# Fitting a nanobody to a zinc ribbon protein

The TFIIB-type zinc ribbon-containing protein from Methanomicrobia poses a mixed chemical problem. A single site combines hydrophobic side chains, exposed backbone along a strand, and a helix carrying both acids and bases. A binder has to cover the greasy parts while leaving the polar groups with partners.

The target: MEEDFSIEPDEKMIKVCPVCGNSDLYYEAGGYMGMVYHCKNCGYIGSLVVEANEEMIKKIKEDYRSEKDKKNE

The starting nanobody: EVQLVESGGGLVQPGGSLRLSCAASGGTFSTSVYGWFRQAPGKEREFVAAIRVSVVMTAYADSVKGRFTISADNSKNTAYLQMNSLKPEDTAVYYCAKIGPYNDYDWGQGTLVTVSS

Predicted complex (target, then binder):
């Protein structure tokens, strides 16, 4: 039984793209940045991945949608 | 169009500390991923640290873990790199970057860190 805030790491965390929140990632060695993750959804390339629960994923996806809307203005 | 300005570089003795700043303008800071990279003379630019601002997740290169800490201050639109226990091999130009989709990186101009006796 858990009474904690919803942002605690545990067994339900998954790896998602820090830019768009999608879990469709692959890992590649090489390039000038070394070992990096690639996001198949938004094309992010970088060394950071977010281990996220459902609430964190929702926040990341909301941020991404908001960022895309501002760029399209 | 985000603009990034690094500051805080300088000359420091081995074992010393420096705090780098990356002030961002022209974009949304809290929804972004920021990274620090460095390039020593004759070498390729390498990853140092990254942070996802609003959910506060971080990553570090193995060579700096335990010595460097990346952080962010939303009220100042600024990312920081606290560098402790500096070594001569940390000597490099340090670059801040905003890391976006489709491999879209926005780079700062760099700040020189020299670690020498």
């Amino acid at each position: 039984m858990e009474e904690d805030f919803s942002i605690e790491p545990d067994e339900k965390m998954i790896k998602v793209c820090p830019v768009c929140g999608n879990s469709d990632l692959y890992y590649e060695a090489g390039g000038y940045m070394g070992m990096v993750y690639h996001c198949k959804n938004c094309g992010y390339i970088g060394s950071l991945v977010v281990e996220a629960n459902e609430e964190m994923i929702k926040k990341i996806k909301e941020d991404y949608r908001s960022e895309k809307d501002k760029k399209n203005e | 169009e985000v603009q990034l300005v690094e500051s805080g570089g300088g000359l420091v003795q081995p074992g010393g500390s420096l705090r780098l700043s990356c002030a961002a303008s022209g974009g949304t800071f809290s929804t972004s991923v920021y990274g620090w990279f460095r390039q020593a003379p004759g070498k390729e630019r390498e990853f140092v640290a990254a942070i996802r601002v609003s959910v506060v997740m971080t990553a570090y290169a193995d060579s700096v873990k335990g010595r460097f800490t990346i952080s962010a201050d939303n009220s100042k639109n600024t990312a920081y790199l606290q560098m402790n226990s500096l070594k001569p091999e940390d000597t490099a130009v340090y670059y801040c970057a905003k890391i976006g989709p489709y491999n879209d990186y926005d780079w700062g101009q760099g700040t020189l860190v020299t670690v020498s006796s």

Nothing here is measured in a lab: every structure and every effect is a computed prediction. Each design mutates the template, meaning the best nanobody so far. Numbering runs sequentially along each chain and follows no antibody scheme.

## P101V

P101V, within the binder's CDR3 loop, is predicted to disfavor binding. The proline rests against target V19 and C42. The valine design has no reliable modelled pose, so its contacts cannot explain the loss. The template keeps proline.

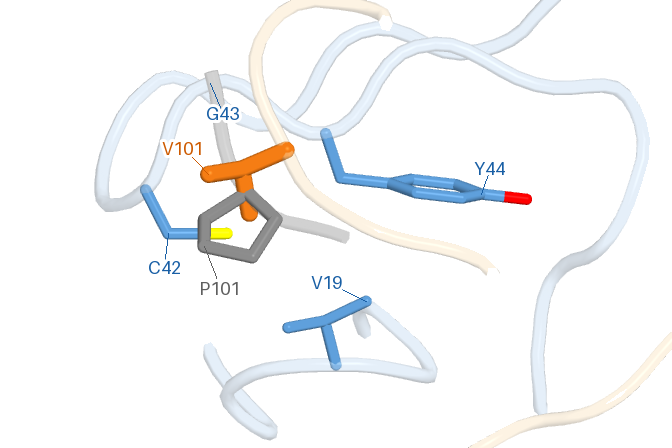
P101V near target V19, C42, G43 and Y44, with the old side chain gray, the new one orange and target residues blue. In every panel, a dashed line is a polar contact in that particular model; some don't hold up in repeat predictions, and the text doesn't count them.

## Y105N

Predicted binding, given Y105N in CDR3, stays level. Tyrosine lies against target M33 and hydrogen bonds to the I45 backbone, while asparagine makes no lasting contact. Binder Y102 and N103 also lose their backbone bonds to target G43. The contacts do not explain why these losses cost so little, and the template is unchanged.

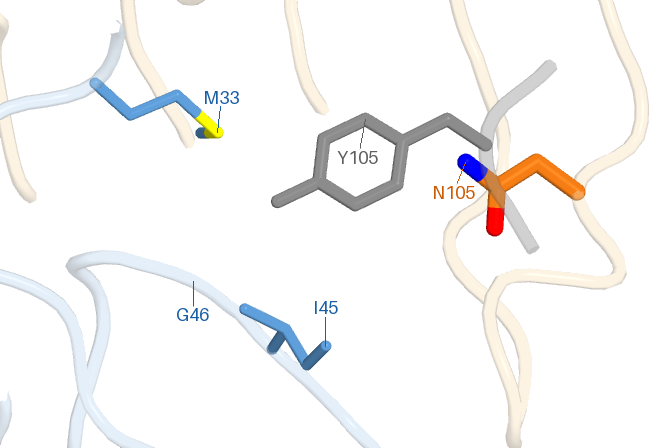
Y105N with target M33, I45 and G46.

## Y102N

Under Y102N, modelled binding improves. Both residues form backbone hydrogen bonds with target C42 and G43, but asparagine gives up tyrosine's packing against C42. Perhaps a small polar side chain suits this backbone pairing better than a bulky ring. This design becomes the template.

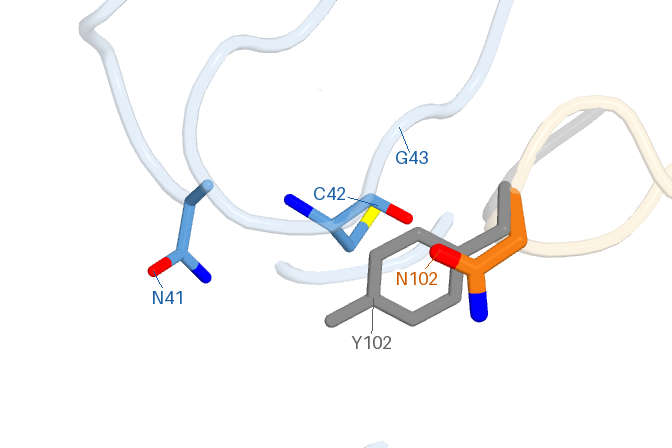
Y102N with target N41, C42 and G43.

## T58R

T58R, in CDR2, has a neutral influence on predicted binding. Threonine and arginine both merely graze target L48, which suggests a peripheral position. Binder V55 gains contact with target K59, but the mutation is not kept.

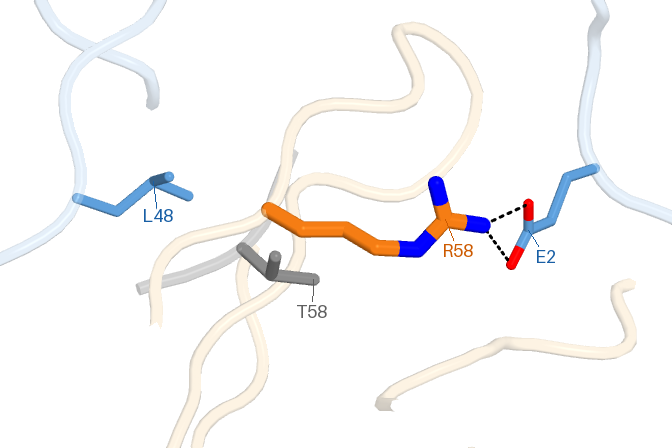
T58R with target E2 and L48.

## G100K

With G100K in CDR3, computed binding drops. Glycine brushes target V19 and Y44, whereas lysine finds no steady partner. New packing elsewhere, of binder T31 on target E67 and binder R52 on target I60 and D63, does not compensate. The loop may need glycine's small size or backbone freedom, and the template retains it.

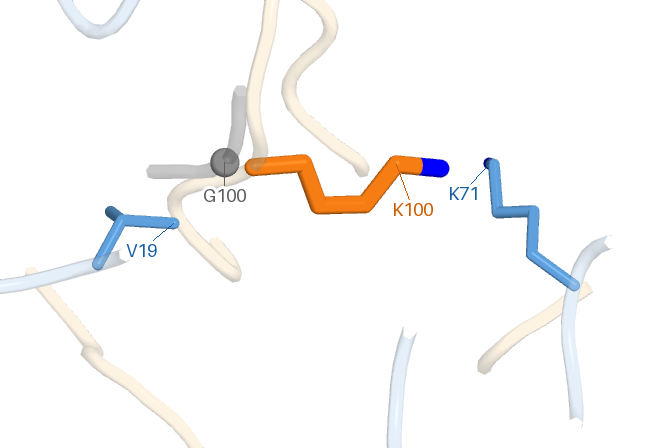
G100K with target V19 and K71.

## V55A

Binding under V55A is predicted to be impaired. This CDR2 valine meets I60 on the target helix, and alanine loses that contact. Although binder R52 now reaches I60, the shorter side chain probably leaves hydrophobic surface less well covered. Valine stays.

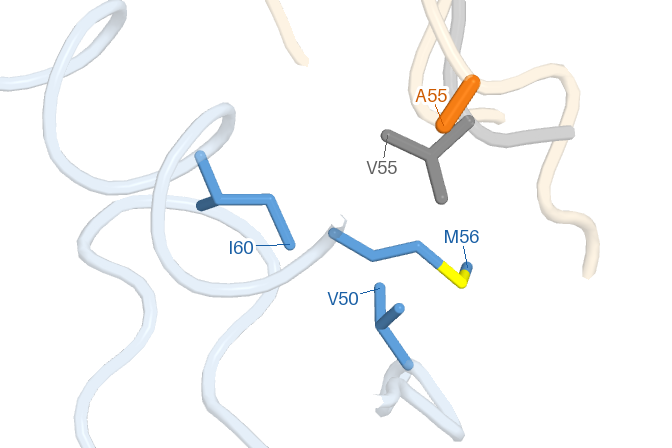
V55A with target V50, M56 and I60.

## G100L

G100L disfavors binding in the prediction. Leucine trades glycine's light touch on target V19 and Y44 for a glancing contact with K71, while binder T31 and R52 gain packing on the helix. A hydrophobic side chain fails as the charged one does, pointing to size or loop shape as the likely cause. The template is unchanged.

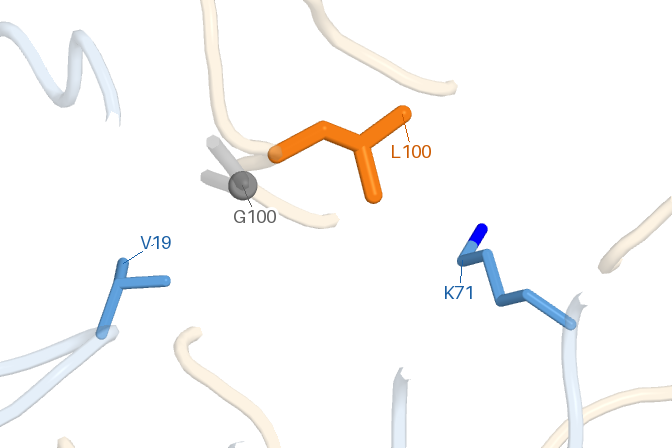
G100L with target V19 and K71.

## G100R

Given G100R, expected binding falls. Arginine puts its positive charge near target K71, and binder R52 again picks up target I60. Repulsion may add to the cost, but losing glycine is the simpler explanation for all three substitutions. G100 remains.

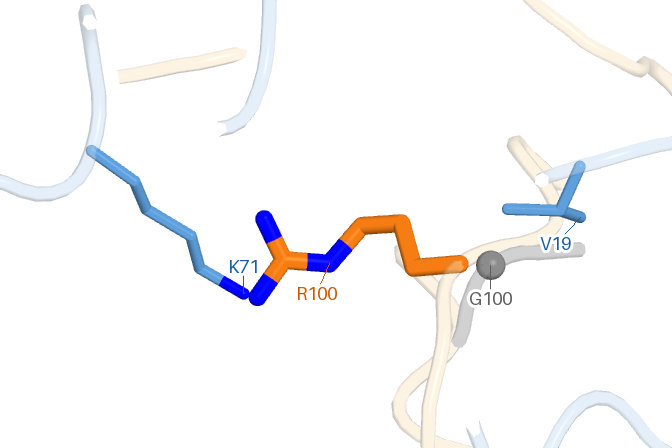
G100R with target V19 and K71.

## I99F

Under I99F in CDR3, predicted binding is severely impaired. Phenylalanine sits against target Y44 just as isoleucine does, and binder R52 adds contact with target I60, so the contacts alone do not explain the damage. The larger, flat ring may fit poorly here. The template keeps isoleucine.

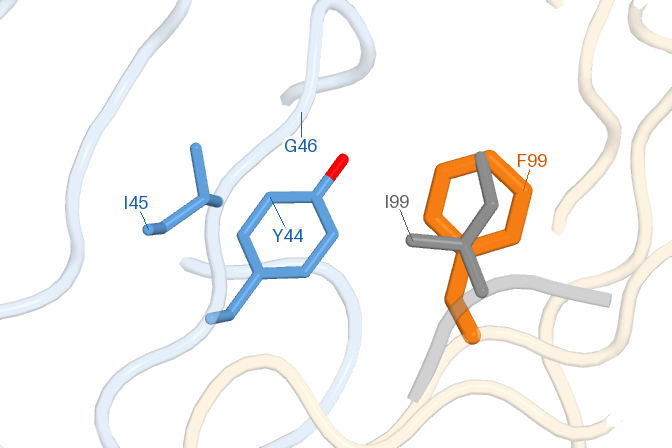
I99F with target Y44, I45 and G46.

## R52Y

R52Y, within CDR2, is predicted to strongly disfavor binding. Arginine forms a salt bridge with target D63, hydrogen bonds to the P18 backbone, and lies against P18 and V50. The tyrosine design cannot be placed with confidence, but losing the positive charge is a plausible cause. It is set aside.

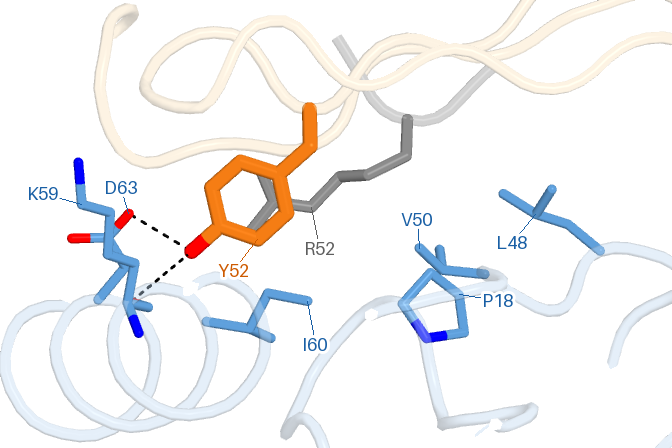
R52Y with target P18, L48, V50, K59, I60 and D63.

## N103R

Modelled binding holds level with N103R in CDR3. Arginine keeps both the backbone hydrogen bond with target G43 and the packing against I45. A bond between backbones depends little on the side chain, which may explain the tolerance. The template stays as it is.

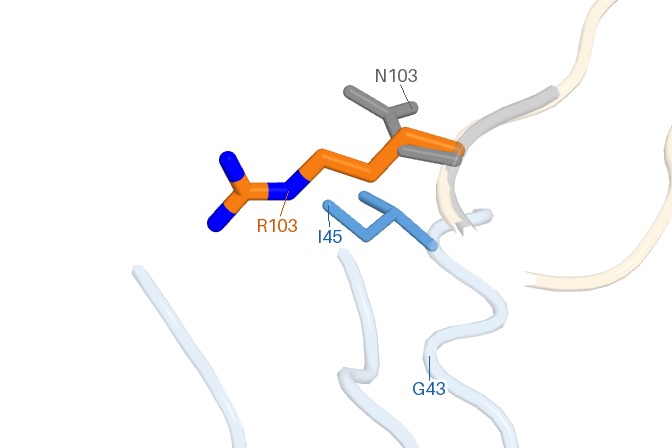
N103R with target G43 and I45.

## I99V

Under I99V, computed binding is impaired. Valine still contacts target Y44, but with one carbon fewer it probably fills the space less fully. Taken with the larger loss from phenylalanine, this suggests a close fit around isoleucine, which stays.

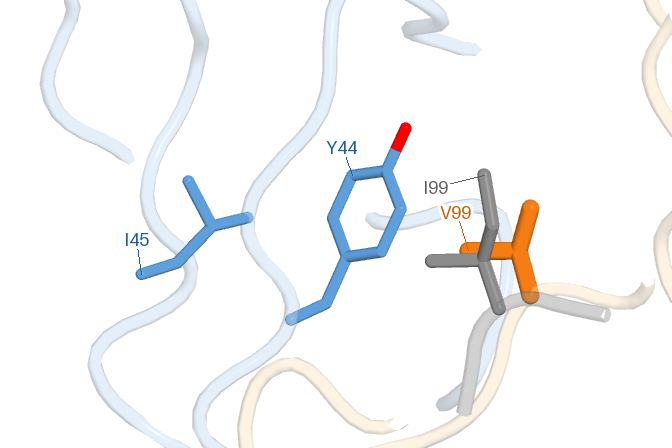
I99V with target Y44 and I45.

## R52F

R52F strongly disfavors predicted binding. Phenylalanine's side chain can supply neither the salt bridge to target D63 nor the hydrogen bond to the P18 backbone. As with tyrosine, no trustworthy pose emerges, so that explanation is an inference. The mutation is dropped.

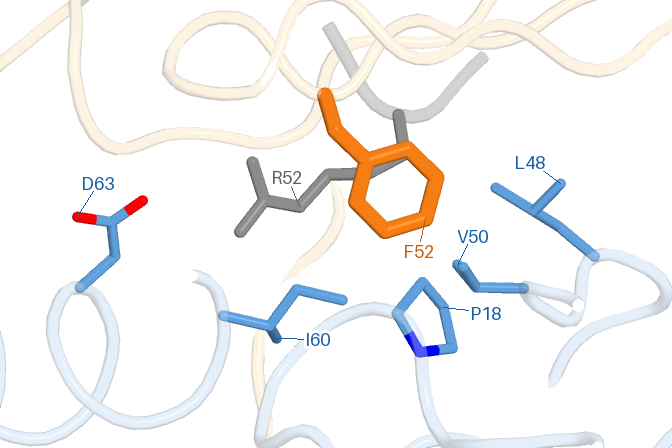
R52F with target P18, L48, V50, I60 and D63.

## R52K

Given R52K, predicted binding rises sharply. Lysine keeps the salt bridge with target D63, along with the hydrogen bond and packing at P18. It leaves target V50 and settles against I60 and D63.

Its neighbors gain too: binder S54 now meets target K59, and binder V55 meets target M56 and K59. The slimmer cation may let CDR2 sit closer to the helix. This design, carrying Y102N and R52K, becomes the template.

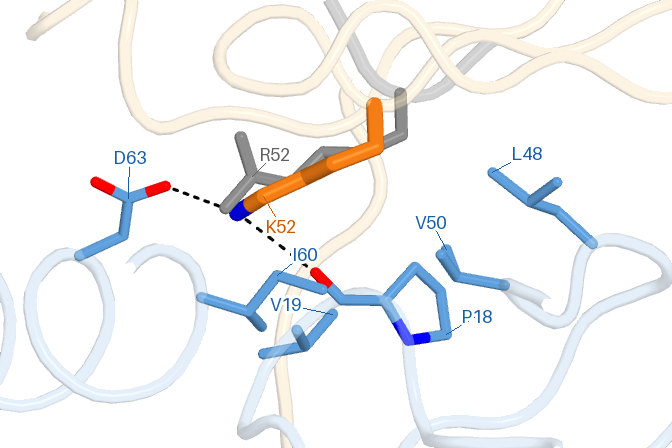
R52K with target P18, V19, L48, V50, I60 and D63.

## P101A

Binding under P101A is predicted to be preserved. Alanine keeps the contact with target C42 and loses the one with V19. The position may accept a compact residue more readily than branched valine, though valine was tried on an earlier template. Proline stays.

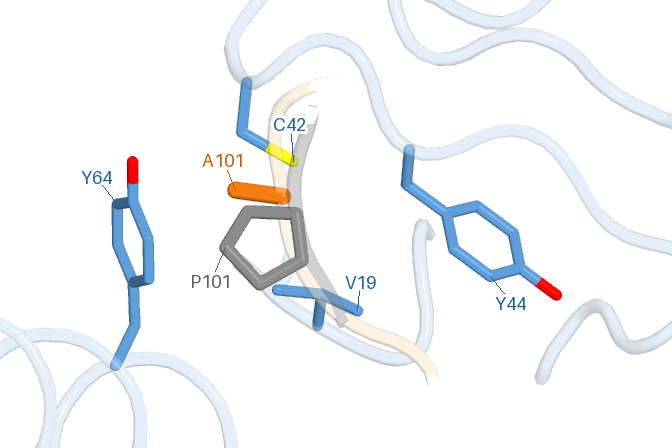
P101A with target V19, C42, Y44 and Y64.

## S32G

S32G, within CDR1, favors modelled binding. Serine has no steady target contact, and glycine only skims target E67, but the adjacent binder V33 gains packing against target V19. Glycine's flexibility may let its neighbor settle in. The mutation is kept.

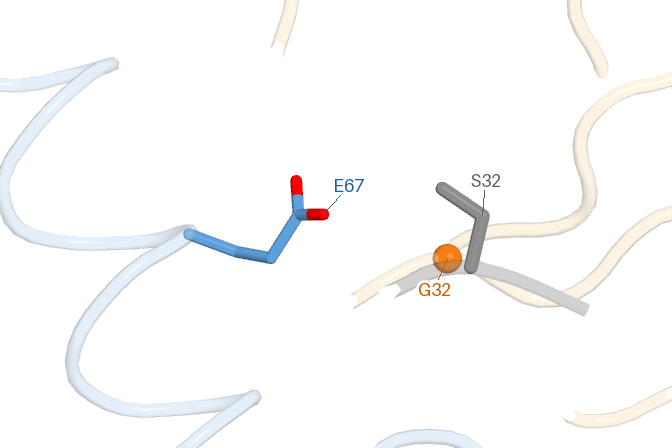
S32G with target E67.

## S32G, R52K and Y102N together

The best design carries these three mutations. Its modelled interface is confident, and it is predicted to bind far better than the starting nanobody.

The final sequence: EVQLVESGGGLVQPGGSLRLSCAASGGTFSTGVYGWFRQAPGKEREFVAAIKVSVVMTAYADSVKGRFTISADNSKNTAYLQMNSLKPEDTAVYYCAKIGPNNDYDWGQGTLVTVSS

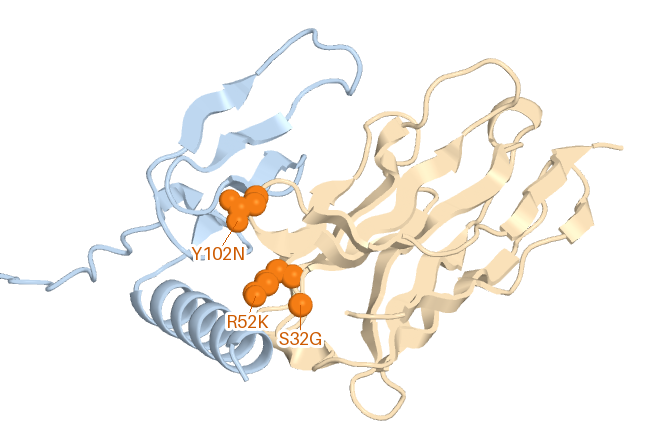
The final complex, with the target pale blue, the binder pale orange and the side chains that differ from the start as orange spheres.

## What this target wants

The predictions favor a positive charge at binder position 52, bridging target D63 and the P18 backbone, with lysine well ahead of arginine. They also favor well-sized aliphatic side chains: binder V55 against the target helix, and binder I99 against target Y44. Binder K98 and D104 form salt bridges with target E67 and K71 in the final model, though no mutation tests them.

In the binder's loops, the predictions prefer glycine at 32 and 100, and a compact proline or alanine at 101. Positions 102 and 103 pair with the target backbone, with asparagine preferred over tyrosine at 102. Positions 58, 103 and 105 each tolerate the one replacement tried.

The changes to avoid, by these predictions, are aromatic rings at 52 or 99, shorter side chains at 55 or 99, valine at 101, and bulk at 100.